# Fitting a Minibinder to the Loops of a HAD Family Hydrolase

A surface that mixes aromatic rings with charged groups poses a chemical problem: a binder must cover the rings without stranding the charges away from water. The site considered here, on a HAD family hydrolase from Chloroflexota, is such a surface and consists mostly of loops. The complexes are modelled, so every structure and binding outcome is a prediction, not a measurement.

Target sequence: MRLKIFFDVDYTILAVDNSLRPGTRDTFEKLISDGHDVYIWSGVGLRNAEIRHHDLQDLVSGVYRKPIQNYVAGLLEFDVPHWPDFVIDDYPEIVETFGGVVCQPYYFRSASDDEMERIYGIISEFAETGESAQVGYRAATNGRPPTQE

Starting binder, 64 residues: QKLYSEETIDKVTDAAVDIVRYGKRVREGEFEEMVEILRYQASEERKRKIVEKYPELREYLYGN

Modelled complex:
Amino acid sequence: MRLKIFFDVDYTILAVDNSLRPGTRDTFEKLISDGHDVYIWSGVGLRNAEIRHHDLQDLVSGVYRKPIQNYVAGLLEFDVPHWPDFVIDDYPEIVETFGGVVCQPYYFRSASDDEMERIYGIISEFAETGESAQVGYRAATNGRPPTQE
Amino acid sequence: QKLYSEETIDKVTDAAVDIVRYGKRVREGEFEEMVEILRYQASEERKRKIVEKYPELREYLYGN
Repeated sequence: MRLKIFFDVDYTILAVDNSLRPGTRDTFEKLISDGHDVYIWSGVGLRNAEIRHHDLQDLVSGVYRKPIQNYVAGLLEFDVPHWPDFVIDDYPEIVETFGGVVCQPYYFRSASDDEMERIYGIISEFAETGESAQVGYRAATNGRPPTQE
Repeated sequence: QKLYSEETIDKVTDAAVDIVRYGKRVREGEFEEMVEILRYQASEERKRKIVEKYPELREYLYGN
């Protein structure tokens, strides 16, 4: 199943000092190789500079503002042109809205952090079976609207 | 021991508020590290502004 996967930025892929979470690039590369599209969004605005700083721009299909409330309506408000099929975020409410993984927040640089590898496993299980029993997985409360070509 | 920029101190403030208000998961010792950064690296003016805006942080920044 081909997914449009949305990653939050702060405390999901970047720590408080903007250092990159271990395994982020490898995970994006694997997701693309699996046929998925990877997107970035953030409540603080467009994070293109941070994505470019970490040389991730060739792996990311789009960069958007993230709604911080009224998540479904917020897609239209912020001109997000894709439905999030799977969301990675340390804040559970948006994850519960669209479906995805509530991740362990990444606050301080840690070379031993392996959360991105765990997240990849959950995405792969979901893409294959439509669900996951892993900690942090949340089924979508809001379904994808009727398919547009 | 590591000195953080003003921008990083702002992000640490936001993270600490999120933990206190929303109960976000935090690894053992991380909240204490945030508190230490705010106590010892933020200026007195910044700490006063933080506590004015986020009263729930007062005991962490000034308490015993």

Each mutant alters the binder and is compared with the current lead, initially this starting design.

## 1. Positions 4 and 15

Relative to the current lead, glutamine in place of Tyr4 with histidine in place of Ala15 sharply lowers predicted affinity. Loop residue Tyr4 only grazes target Phe108, while Ala15, in helix 1, rests against target Tyr11 and Tyr107. The mutant has no reliable pose. A polar ring may suit that aromatic patch poorly, but the two mutations cannot be separated.

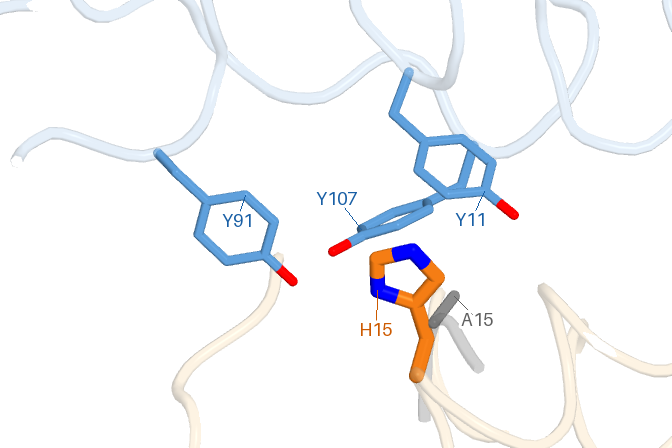
Histidine in place of Ala15 near target Tyr11, Tyr91 and Tyr107, with the old side chain gray, the new one orange and target residues blue. Here and below, any dashes link polar atoms that lie close in one sampled model; only those that persist from model to model count as bonds in the text.

## 2. Position 27

For glutamine in place of Arg27, computed binding is weakened. From the loop between the helices, arginine lies against target Gln104 and pairs with Asp113, despite the target's like-charged Arg21 nearby. Neutral glutamine merely brushes Gln104, suggesting that the salt bridge and packing outweigh the repulsion.

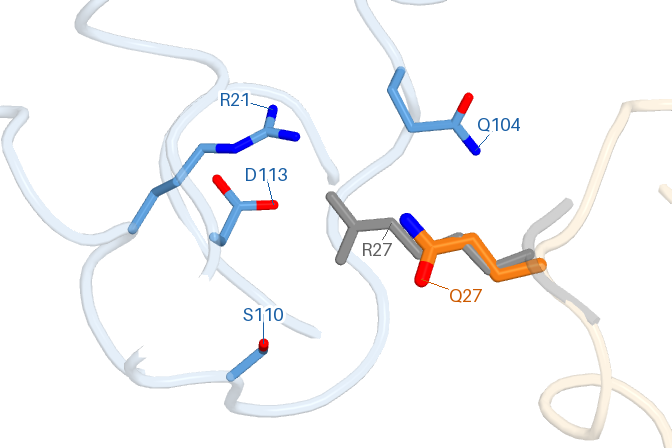
Glutamine in place of Arg27, with target Arg21, Gln104 and Asp113.

## 3. Position 11

Leucine in place of Lys11 brings a large predicted loss in complex formation. This helix 1 lysine makes a salt bridge to target Asp10, a backbone hydrogen bond to Tyr11 and a packing contact with Val16. No dependable pose emerges with leucine, whose branched, nonpolar side chain may be awkward in these partly charged surroundings.

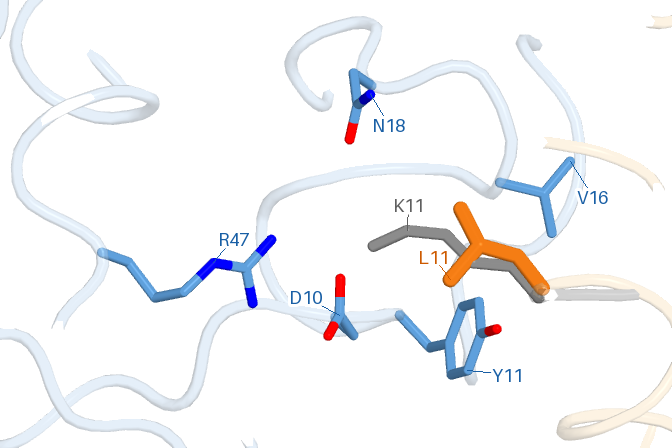
Leucine in place of Lys11, with target Asp10, Tyr11 and Val16.

## 4. Positions 11 and 22

The binder with leucine in place of Lys11 and arginine in place of Tyr22 is expected to underperform the current lead badly. Tyr22, in helix 1, has no lasting target contact, and the pose is again uncertain. Leucine alone is enough to produce such a result, so little is learned about the arginine.

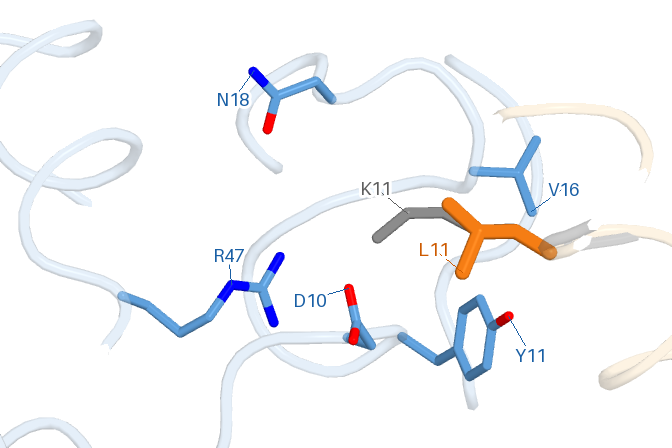
Leucine in place of Lys11, with target Asp10, Val16 and Arg47.

## 5. Positions 24, 26 and 27

Arginine in place of Lys24, proline in place of Val26 and threonine in place of Arg27 greatly lower modelled affinity. The original loop residues reach target Asp90, Tyr107 and Asp113, respectively, and the mutant cannot be placed reliably. Proline could distort the loop, and threonine cannot form a salt bridge, but no single cause is isolated.

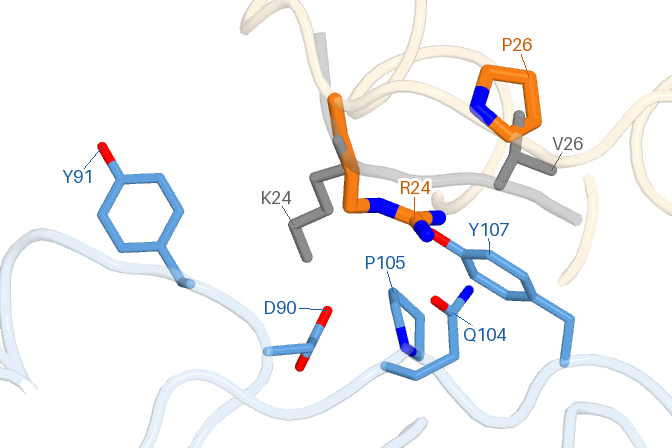
Arginine in place of Lys24 and proline in place of Val26, overlaid on the earlier pose beside target Asp90 and Tyr107.

## 6. Position 33

With glycine in place of Glu33, predicted binding is weakened. Glutamate packs against target Phe108 from helix 2, whereas glycine scarcely reaches it, and binder Lys2 also loses its salt bridge to target Asp17. Removing the side chain probably uncovers the ring and may loosen the helix.

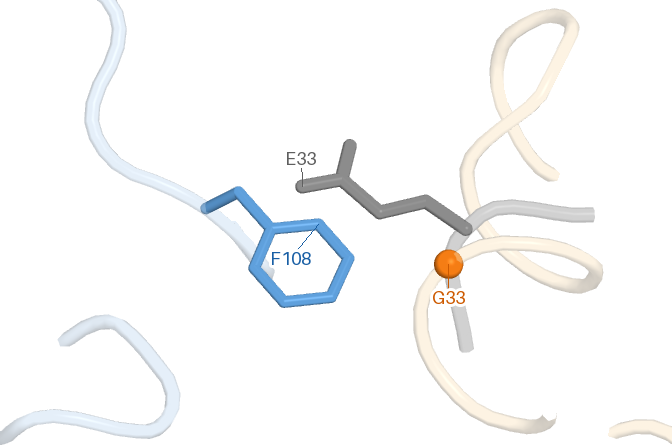
Glycine in place of Glu33, with target Phe108.

## 7. Positions 8, 33 and 37

Tyrosine in place of Thr8, leucine in place of Glu33 and tryptophan in place of Ile37 cause a large computed loss in complex formation. Thr8, in helix 1, meets target Val16 and Asp17, while the two helix 2 residues touch Phe108. Crowding by the new rings is plausible, though no trustworthy pose is available to show it.

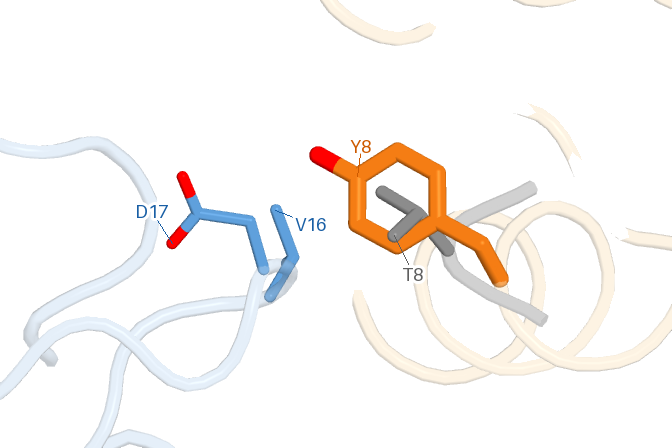
Tyrosine in place of Thr8, overlaid on the earlier pose beside target Val16 and Asp17.

## 8. Positions 11, 14 and 30

The mutant with alanine in place of Lys11, leucine in place of Asp14 and asparagine in place of Glu30 roughly matches the current lead in predicted binding, and is not retained. Alanine gives up the salt bridge to target Asp10, and position 14 stays out of steady contact. In helix 2, Asn30 keeps target Tyr107 but loses Phe108. New contacts from binder Lys24 to target Pro105 and Tyr107 may compensate. Charge at position 11 thus seems dispensable here, hinting that leucine's difficulty is its shape.

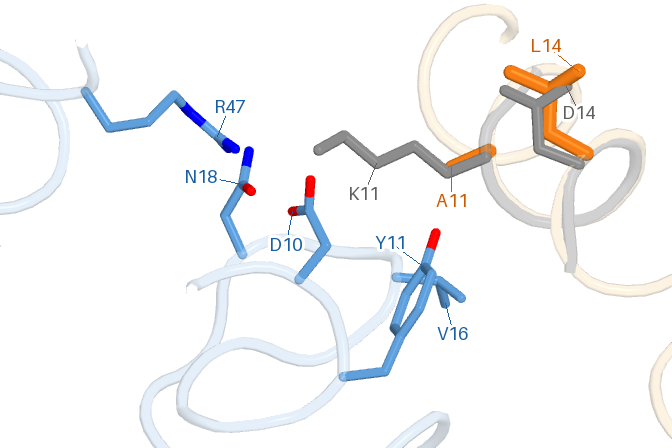
Alanine in place of Lys11 and leucine in place of Asp14, with target Asp10, Tyr11 and Val16.

## 9. Positions 26 and 30

Isoleucine in place of Val26 with phenylalanine in place of Glu30 lowers expected affinity far below baseline. Both original residues lie against target Tyr107, so enlarging them together may overfill that space. Without a credible pose, this remains conjecture.

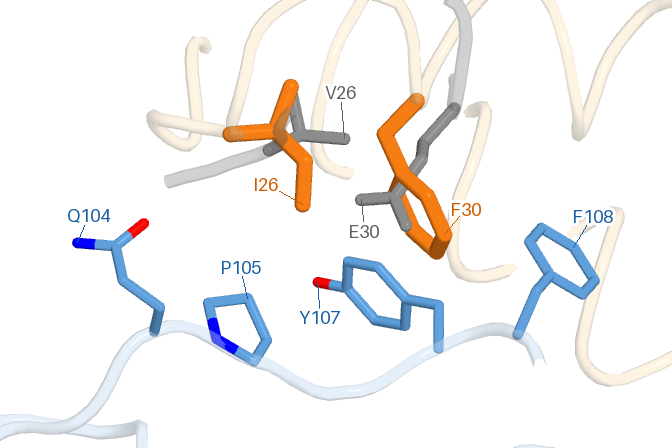
Isoleucine in place of Val26 and phenylalanine in place of Glu30, with target Tyr107 and Phe108.

## 10. Positions 12 and 27

For tryptophan in place of Val12 and histidine in place of Arg27, modelled binding is greatly weakened, and the pose is unresolved. Val12 sits against target Val16 from helix 1, where an indole may not fit. Histidine, short and mostly neutral, is also unlikely to replace arginine's bridge to target Asp113.

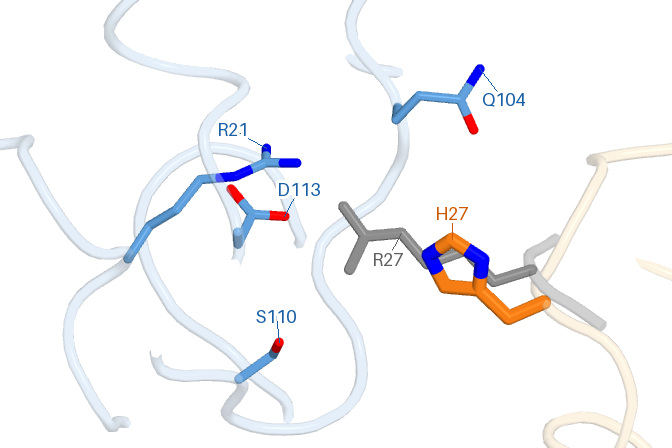
Histidine in place of Arg27, with target Arg21, Gln104 and Asp113.

## 11. Position 15

Isoleucine in place of Ala15 yields a predicted gain in complex formation and enters the current lead. It touches the same target residues, Tyr11 and Tyr107, but probably fills the space beside them better. Helix 1 contacts also shift: binder Thr8 gains a hydrogen bond to the backbone of target Val16, while binder Ile19 leaves target Tyr107.

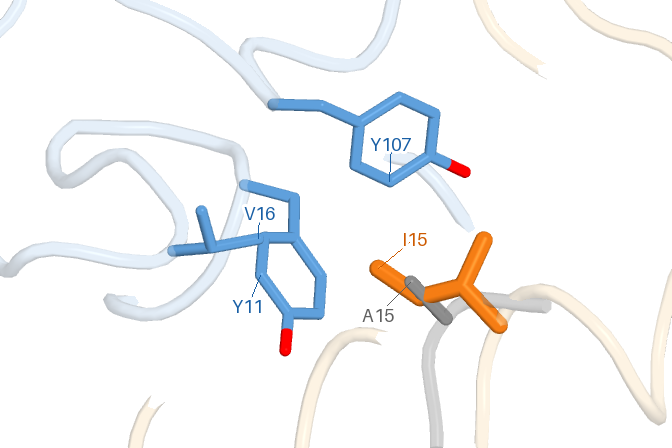
Isoleucine in place of Ala15, with target Tyr11, Val16 and Tyr107.

## 12. Positions 11 and 33

The binder with arginine in place of both Lys11 and Glu33 is predicted to outbind the current lead, and succeeds it. Arg11 loses the bridge to target Asp10, keeps a hydrogen bond to Asn18 and adds one to the Val16 backbone. Arg33 still packs on target Phe108, and its guanidinium could favor an aromatic neighbor. Either mutation may account for the gain, which comes despite lost salt bridges from binder Lys2 and Arg27.

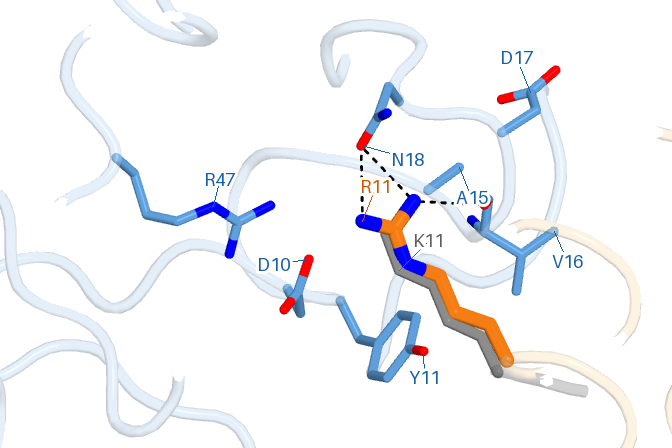
Arginine in place of Lys11, with target Asp10, Val16 and Asn18.

## 13. Positions 11 and 18

Leucine in place of Arg11 with histidine in place of Asp18 steeply lowers computed affinity and leaves no reliable pose. Leucine cannot supply arginine's side-chain hydrogen bonds, while Asp18, in helix 1, only skims target Tyr91. The earlier leucine mutants make position 11 the likelier cause.

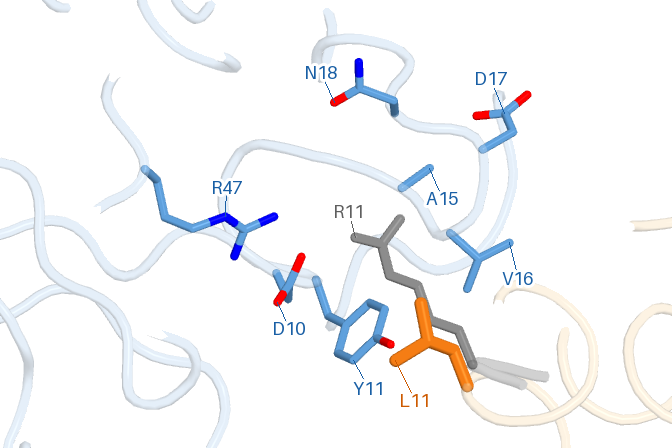
Leucine in place of Arg11, with target Val16 and Asn18.

## 14. Position 26

With alanine in place of Val26, predicted binding is essentially unchanged, and the current lead stays. Both residues make only glancing contact with target Tyr107, so valine's extra methyl groups apparently contribute little.

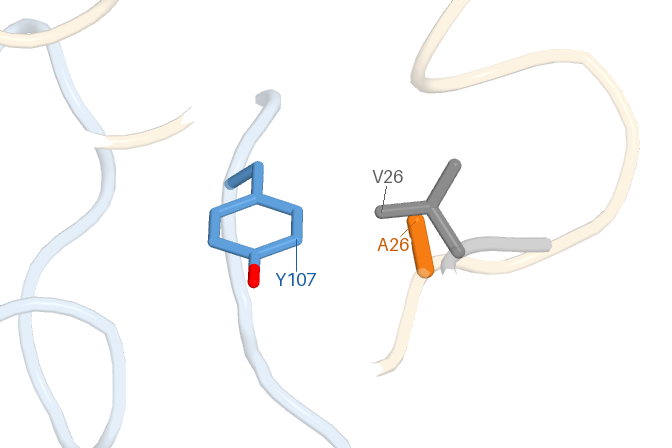
Alanine in place of Val26, with target Tyr107.

## 15. Positions 7, 30 and 37

Leucine in place of Glu7, threonine in place of Glu30 and lysine in place of Ile37 produce a large modelled loss in complex formation. Glu7, in helix 1, hardly meets target Asn18, but Glu30 and Ile37 cover target Tyr107 and Phe108. Exchanging a hydrophobic contact for a charge could be costly, although the uncertain pose prevents attribution.

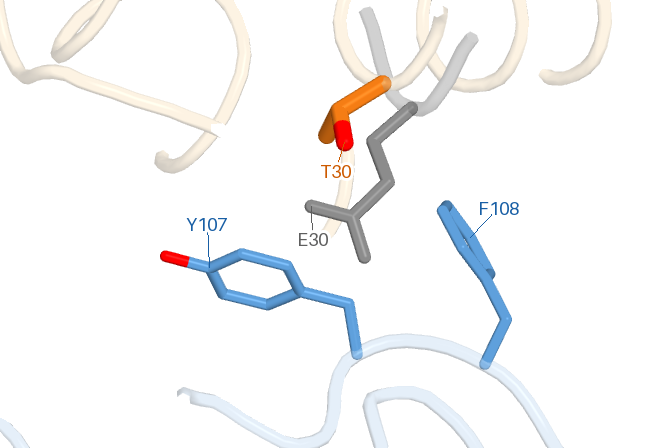
Threonine in place of Glu30, overlaid on the earlier pose beside target Tyr107 and Phe108.

## 16. Positions 2, 26 and 30

The mutant with glutamate in place of Lys2, alanine in place of Val26 and aspartate in place of Glu30 is expected to outbind the current lead, and all three mutations are kept. Asp30 touches target Phe108 as well as Tyr107, and binder Arg25 gains hydrogen bonds to the backbone of target Asp90 and Cys103. Shorter side chains may let the loop settle closer, though Ala26 alone makes little difference. Glu2, in the N-terminal loop, approaches like-charged target Asp17, which does not explain a gain.

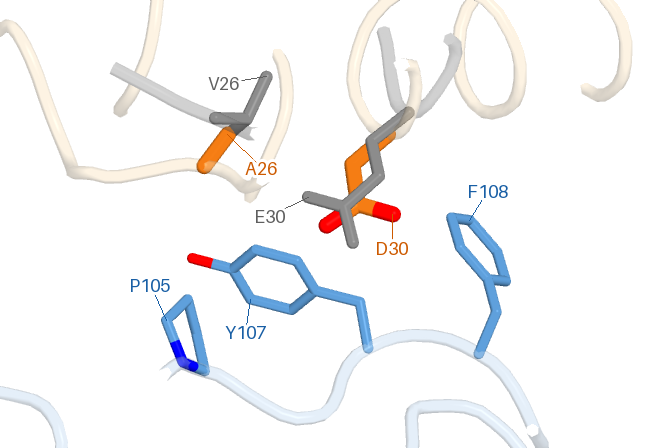
Aspartate in place of Glu30 and alanine in place of Val26, with target Pro105, Tyr107 and Phe108.

## 17. Position 15

Methionine in place of Ile15 drops predicted affinity far below baseline. It keeps both target tyrosines and also reaches Val16 and Phe108, yet binder Thr8 and Val12 lose their packing on target Val16. The longer side chain may displace helix 1, so touching more residues need not mean fitting better.

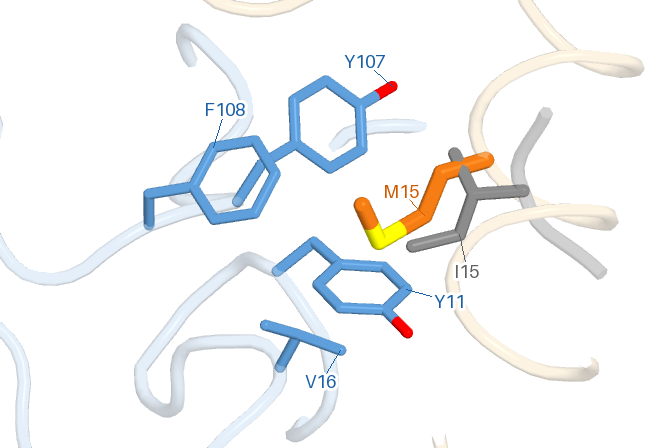
Methionine in place of Ile15, with target Tyr11, Val16, Tyr107 and Phe108.

## 18. Positions 24 and 30

For valine in place of Lys24 and tryptophan in place of Asp30, computed binding is severely weakened. Tryptophan adds contact with target Tyr106, but valine forfeits the salt bridge to Asp90, and binder Arg25 loses its hydrogen bonds to the target. Either mutation could have unseated the loop.

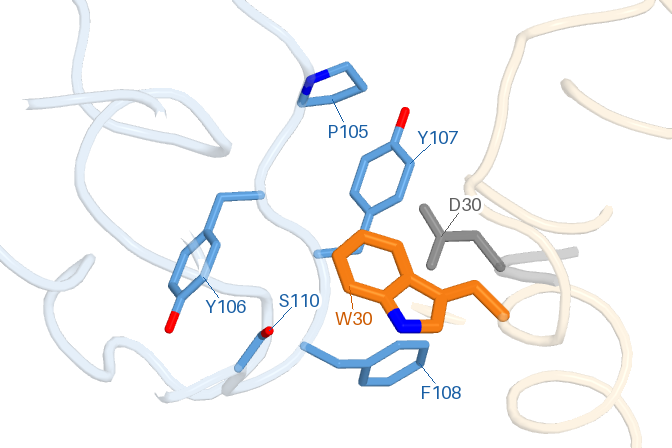
Tryptophan in place of Asp30, with target Tyr106, Tyr107 and Phe108.

## What the target asks of a binder

The best design overall is mutant 16, which carries Glu2, Arg11, Ile15, Ala26, Asp30 and Arg33. Its interface is modelled with confidence, and its predicted binding far exceeds that of the starting design.

Final sequence: QELYSEETIDRVTDIAVDIVRYGKRAREGDFERMVEILRYQASEERKRKIVEKYPELREYLYGN

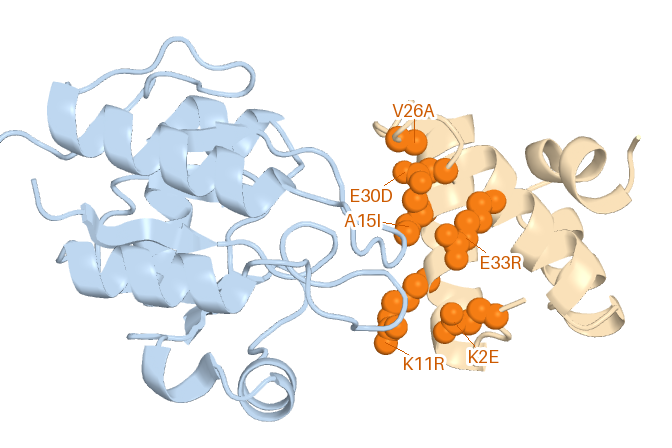
The final complex, with the target pale blue, the binder pale orange and side chains that differ from the start as orange spheres.

In helix 1, the predictions favor compact, branched isoleucine at position 15 against target Tyr11 and Tyr107, with binder Thr8, Arg11 and Val12 gathered around target Val16. In the binder's loop, they favor long, basic side chains: Lys24 and Arg27 pair with target Asp90 and Asp113, and Arg25 bonds to the target backbone. In helix 2, a short polar residue at position 30 joins Arg33, Met34 and Ile37 in covering target Tyr107 and Phe108.

The predictions argue against leucine at binder position 11, methionine at 15, glycine at 33 and removal of Arg27. Every mutant that introduces a large aromatic residue also fares much worse, although each carries other mutations too.